Nanobody design against a pyrimidine/purine nucleoside phosphorylase

The target is pyrimidine/purine nucleoside phosphorylase from Gammaproteobacteria.

Target sequence: MPEINQYFDGQVVSIAYQGEHLATTVGVMQSGRYTFNTTQHETMSIIDGEVRVKFAQHTEFTRFSSGSQFQVEADSQFDIEVLRPSAYLCTYS

Starting nanobody, numbered sequentially like the target: QVQLVESGGGLVQAGGSLRLSCAASESISSFNAMGWFRQAPGPEREFVATIRKSDGRTYYRNSVKGRFTISRDNAKNTVYLQMNNMKPEDTAVYYCAASNGFHLLDEEDYKYWGQGTQVTVSS

Structure prediction before any mutation:
Amino acid sequence: MPEINQYFDGQVVSIAYQGEHLATTVGVMQSGRYTFNTTQHETMSIIDGEVRVKFAQHTEFTRFSSGSQFQVEADSQFDIEVLRPSAYLCTYS
Amino acid sequence: QVQLVESGGGLVQAGGSLRLSCAASESISSFNAMGWFRQAPGPEREFVATIRKSDGRTYYRNSVKGRFTISRDNAKNTVYLQMNNMKPEDTAVYYCAASNGFHLLDEEDYKYWGQGTQVTVSS
């Protein structure tokens, strides 16, 4: 059974499953600002939406829109500003 | 239905040690991670420690690193938290929790929770 997780009072909801190659989540984020801590390397693909991401040790946000992808190292943190409701796919390695 | 039962709480003097146990009604190897959270007087429950199933990697809140050790015993279906050099700031209700998620430091990732056990550290 796929695992459903909710974050930030339900403003971010994800569904986890075992993808063909990697453990994977697909989720939706409402507009807002969130901080996530990582314990595995994450590759995050923005399917539909627009976000800005500030990685650990960085002082600037980088914009990612539909069809773009970014990575976050294991044991790290990122701040994400979701500019409008957005859907994503995230793989864990 | 998954049940987690904590034990080993109680009163301890500052500088002392206490060992918490969390017995699970299902095999602990069926979860991606098991961990401990605590709630002091006040509104917020905070992360203490977690152990990942796949590689046994452990994570700790900074304020407990070097003092607390999380471990597991798959044969006994039990996760432990060894708490050494305890401080009054460690006083809280300690909760065992289990997760099949991937953000192991966040309480929202944990769907299964015990009832909690009180730990009180006197000065």

All structures and binding effects described here are computed predictions, not measurements.

R57Y, in the nanobody's CDR2, is predicted to be neutral. An aromatic ring replaces a flexible, positively charged side chain, but neither version has a reliably modelled binding mode, so there are no contacts to compare. The starting sequence remains the baseline.

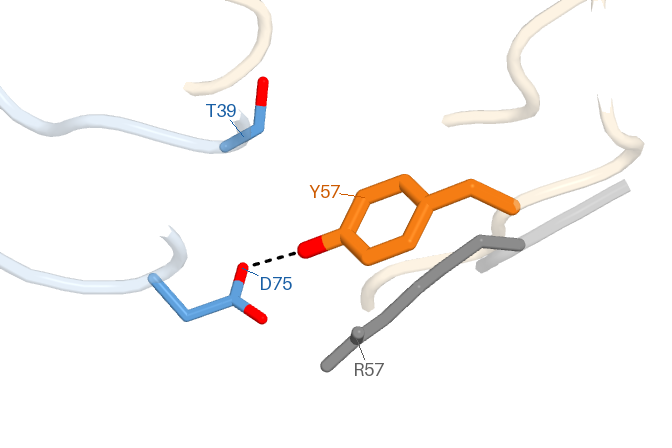
R57Y near target T39 and D75, with the old side chain in gray, the new one in orange and target residues in blue. Each close-up shows one of several predicted models, with close polar atoms joined by dashes; a bond that most other predictions lack is treated as absent in the text.

Y59H+F102G underperforms the baseline in silico. It shrinks a ring in CDR2 and removes one from CDR3. The binder's placement stays uncertain, and this mutant alone cannot show which substitution is responsible.

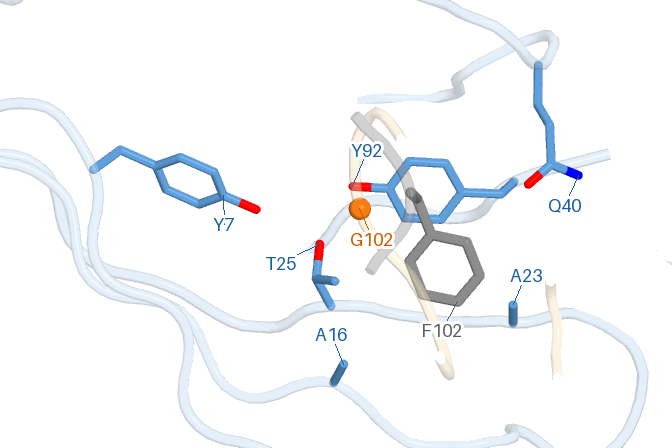
F102G with target Y7, A16, A23, T25, Q40 and Y92.

Y59T is expected to hurt. Threonine keeps a hydroxyl but lacks tyrosine's reach and flat surface. That may matter, though there is no dependable model of the complex to confirm it.

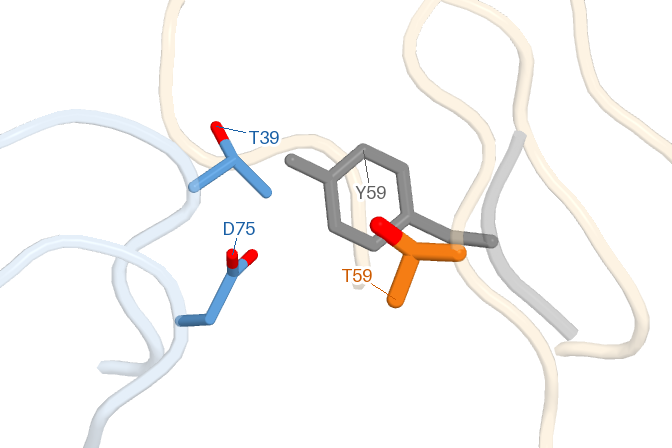
Y59T beside target T39 and D75.

R57K+G101V is predicted to be deleterious. The CDR2 substitution keeps the positive charge, while valine restricts a flexible point in CDR3. With the interface still undefined, contacts cannot explain the loss.

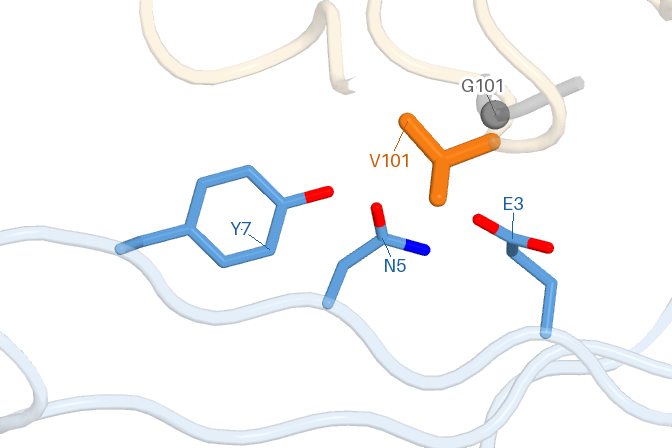
G101V with target E3, N5 and Y7.

L105I+E108K, both in CDR3, is predicted to destabilize the complex. One substitution moves a hydrophobic branch closer to the backbone and the other reverses a charge. No clear binding mode emerges, and their effects cannot be separated.

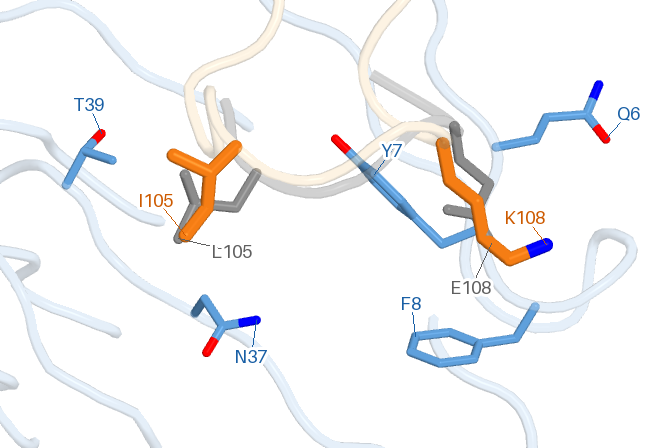
L105I and E108K with target Q6, Y7, F8, N37 and T39.

Y59P also underperforms in silico. Proline removes both the aromatic ring and the backbone NH, which could disturb this stretch of CDR2, but the model is too uncertain to say.

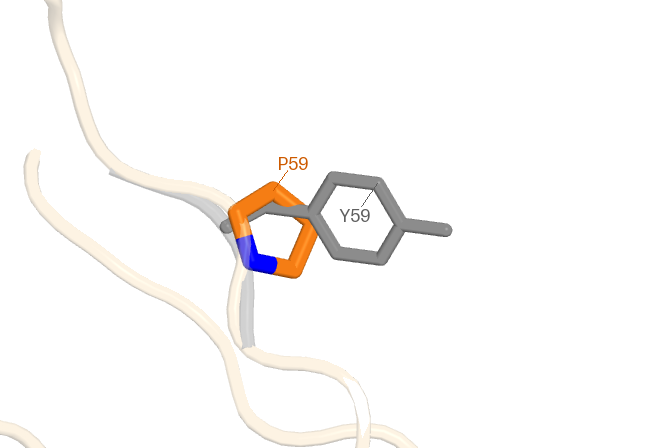
Y59P with the old binder laid onto the new pose, and no target residue near enough to draw.

Y59H alone is predicted to be neutral and is not kept. It does yield a defined interface, where H59 rests against target T39 and hydrogen-bonds to target D75. Since histidine is tolerated while threonine and proline are not, a ring seems useful here. The result also points to F102G as the likely problem in the earlier pair.

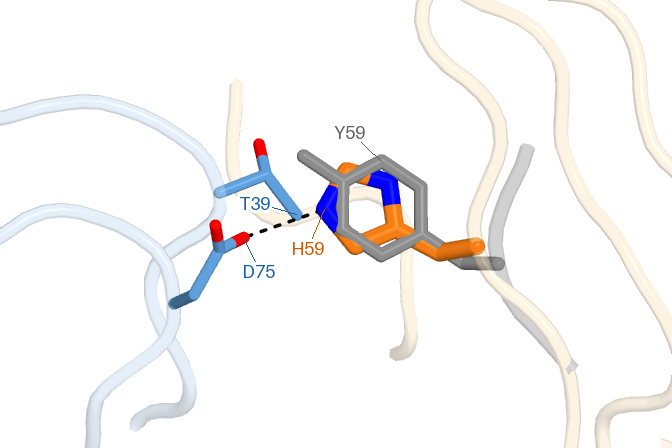
Y59H beside target T39 and D75.

R57Y+D106N is expected to hurt. R57Y made little difference alone, so suspicion falls on removing the negative charge at CDR3 position 106. Neither model places the binder firmly enough to show why.

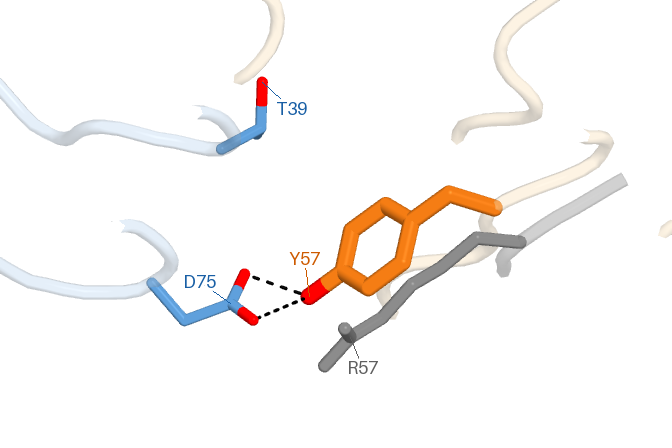
R57Y near target T39 and D75.

F102Y is predicted to stabilize the complex and becomes the baseline. Where the starting design had no settled position, Y102 in CDR3 now lies against A23, T25 and Y92 on the target's strands, and its backbone hydrogen-bonds to target T39. Tyrosine keeps the ring and adds a polar tip, which may suit this partly polar patch, although no hydrogen bond from the new hydroxyl appears.

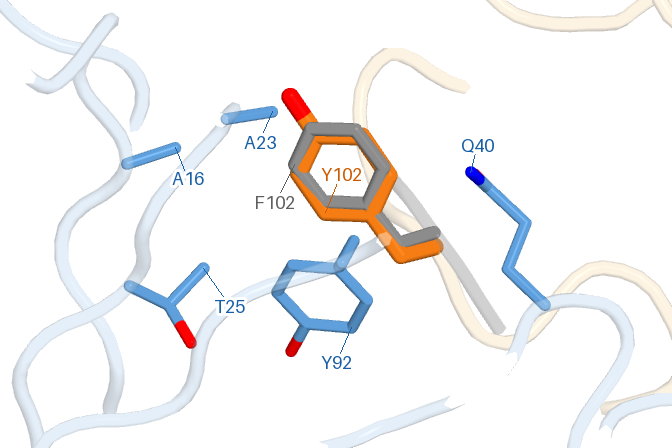
F102Y with target A16, A23, T25, Q40 and Y92.

E108V underperforms the new baseline in silico. E108 leans on target Y7 and hydrogen-bonds to the backbone of target F8. Valine is shorter and has no side-chain acceptor, which probably explains why the mutant loses its defined binding mode.

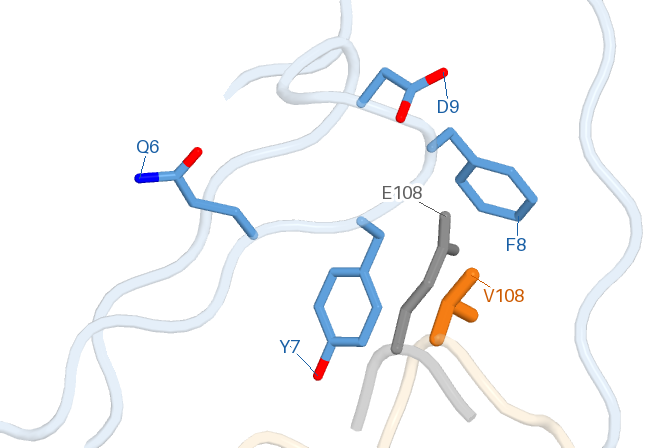
E108V with target Q6, Y7, F8 and D9.

H103M is predicted to be strongly deleterious. In the baseline, this CDR3 histidine sits against target F36 and hydrogen-bonds to target E42. Methionine offers hydrophobic surface but no comparable donor, and the binder can no longer be placed reliably. The site appears to need histidine's combination of shape and polarity.

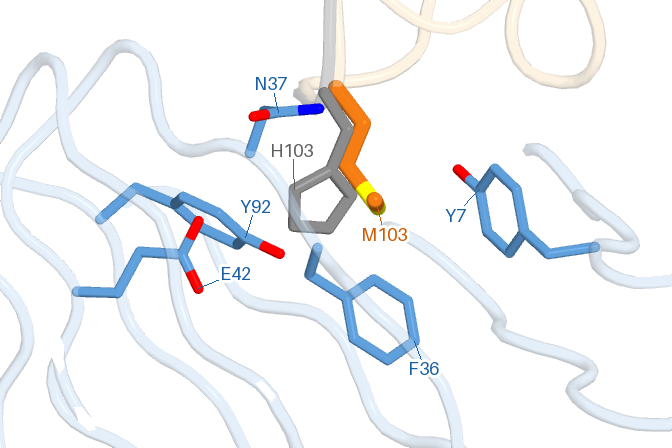
H103M with target Y7, F36, N37, E42 and Y92.

L104V, in CDR3, is expected to hurt. L104 touches target T39, whereas the valine mutant has no well-defined interface. Branching next to the backbone may fit poorly at this point in the loop.

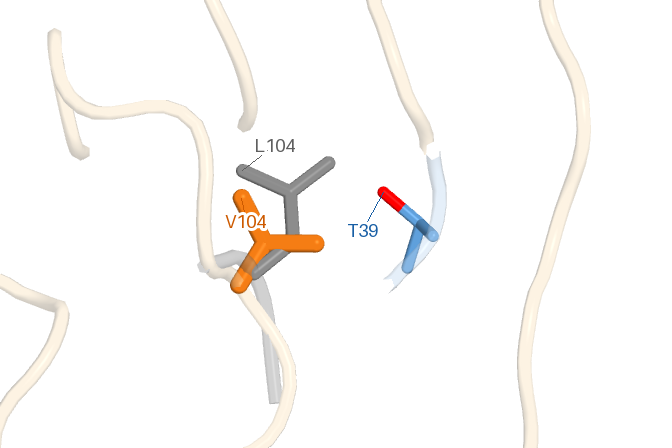
L104V beside target T39.

L105G is predicted to destabilize the complex severely. L105 covers target N37 and T39, and with glycine the binding mode becomes uncertain. Removing the side chain likely both empties that contact and loosens CDR3.

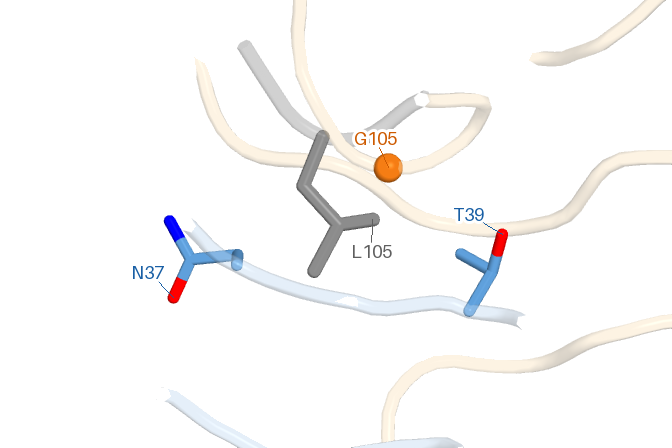
L105G with target N37 and T39.

R52N+H103T underperforms by a wide margin in silico. R52 in CDR2 hydrogen-bonds to the backbone of target T39, while H103 engages target F36 and E42. Both replacements are polar but shorter, and may fail to reach these partners. The mutant has no dependable interface, and the loss cannot be assigned to either substitution alone.

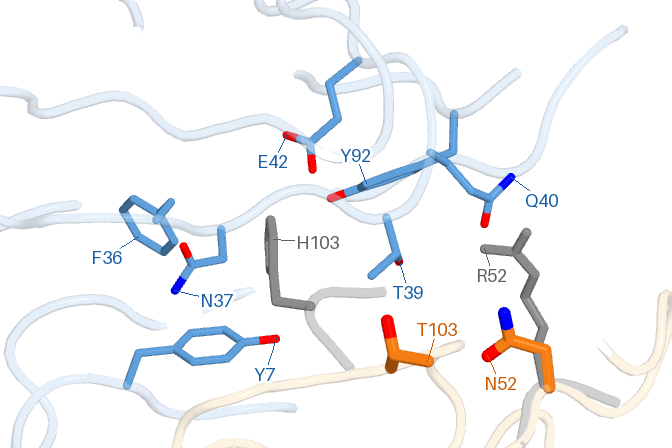
R52N and H103T, laid onto the earlier design's pose, with target Y7, F36, N37, T39, Q40, E42 and Y92.

K53R+Y59F, both in CDR2, is predicted to be strongly beneficial and becomes the baseline. Neither lysine nor arginine at 53 makes a lasting target contact. F59 keeps the ring against target T39 but gives up tyrosine's hydrogen bond to the T39 backbone and its contact and hydrogen bond with target D75.

The rest of the interface adjusts. R52 gains a hydrogen bond to the side chain of target T39, H103 closes against target E42, and D106 meets target F36. Meanwhile the Y102 backbone and L104 lose their hold on target T39. Dropping the hydroxyl may let the binder seat better, but neither substitution is tested alone, so the credit belongs to the pair.

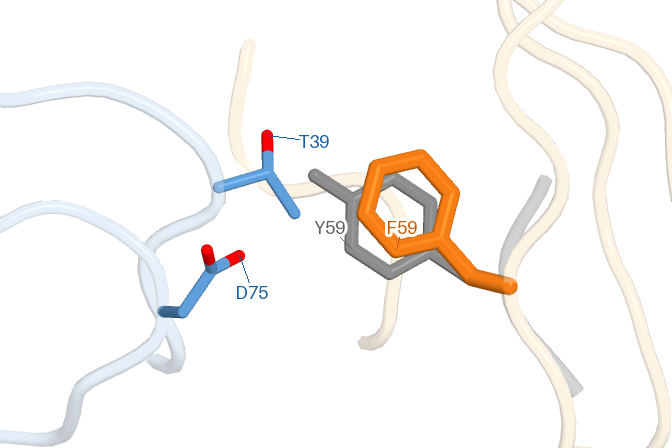
Y59F beside target T39 and D75.

L104P outperforms that baseline in silico and is carried forward. L104 by now only grazes target T39, while P104 sits against it. Proline may hold CDR3 in a shape that suits the target. Since valine fared worse on the previous baseline, ring geometry is a likelier explanation than smaller size.

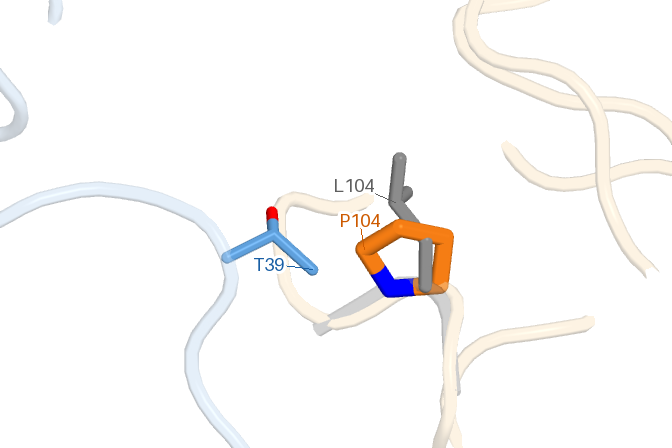
L104P beside target T39.

H103Y is expected to hurt badly. H103 nestles against target F36 and E42 and hydrogen-bonds to the latter, but with tyrosine the modelled interface is no longer reliable. Tyrosine is aromatic and can donate a hydrogen bond, yet it is larger and carries its donor farther out. Together with the methionine result, this suggests a close fit to histidine.

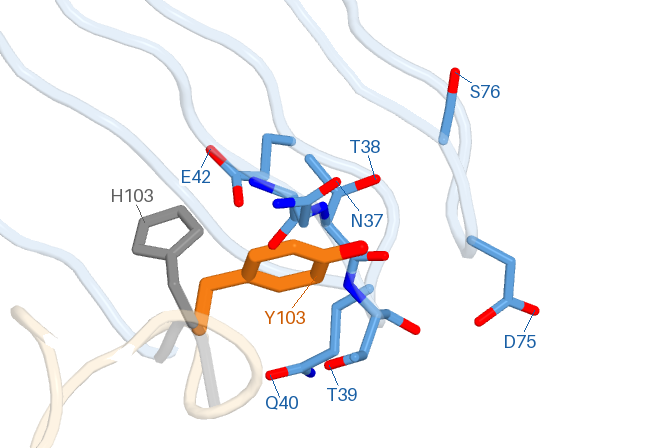
H103Y, laid onto the earlier design's pose, with target N37, T38, T39, Q40, E42, D75 and S76.

The best design is K53R+Y59F+F102Y+L104P. It far outperforms the starting nanobody in silico and has a confidently modelled interface.

Final sequence: QVQLVESGGGLVQAGGSLRLSCAASESISSFNAMGWFRQAPGPEREFVATIRRSDGRTFYRNSVKGRFTISRDNAKNTVYLQMNNMKPEDTAVYYCAASNGYHPLDEEDYKYWGQGTQVTVSS

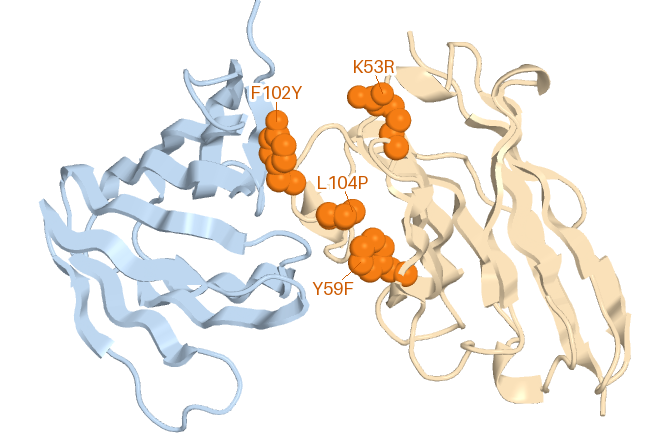
The whole final complex, with the target in pale blue, the binder in pale orange and side chains that differ from the start as orange spheres.

Against this target, the predictions favor a binder whose CDR3 carries most of the interface. They call for tyrosine at 102 against target A23, T25 and Y92, and for histidine at 103 against target F36 and E42. Target T39 is a hub, best met by proline at 104, a hydrophobic leucine at 105, a ring at 59 and the long hydrogen-bond donor R52. The best-performing ring at 59 is phenylalanine, seen only together with R53.

The predictions also favor keeping the polar residues around this core. D106 hydrogen-bonds to the side chain and backbone of target N37, and E108 to the backbone of target F8. Further modelled contacts are less well tested. R57 and K111 form salt bridges with target D75 and E3 respectively, K111 also bonds to the backbone of target I4, N100 touches target E3, and D109 rests on target Y7.

The substitutions the predictions most disfavor are replacing H103 and stripping the side chain from 105. They also argue against valine at 104 or 108 and threonine or proline at 59, and, on less direct evidence, against losing the ring at 102 or the charge at 106.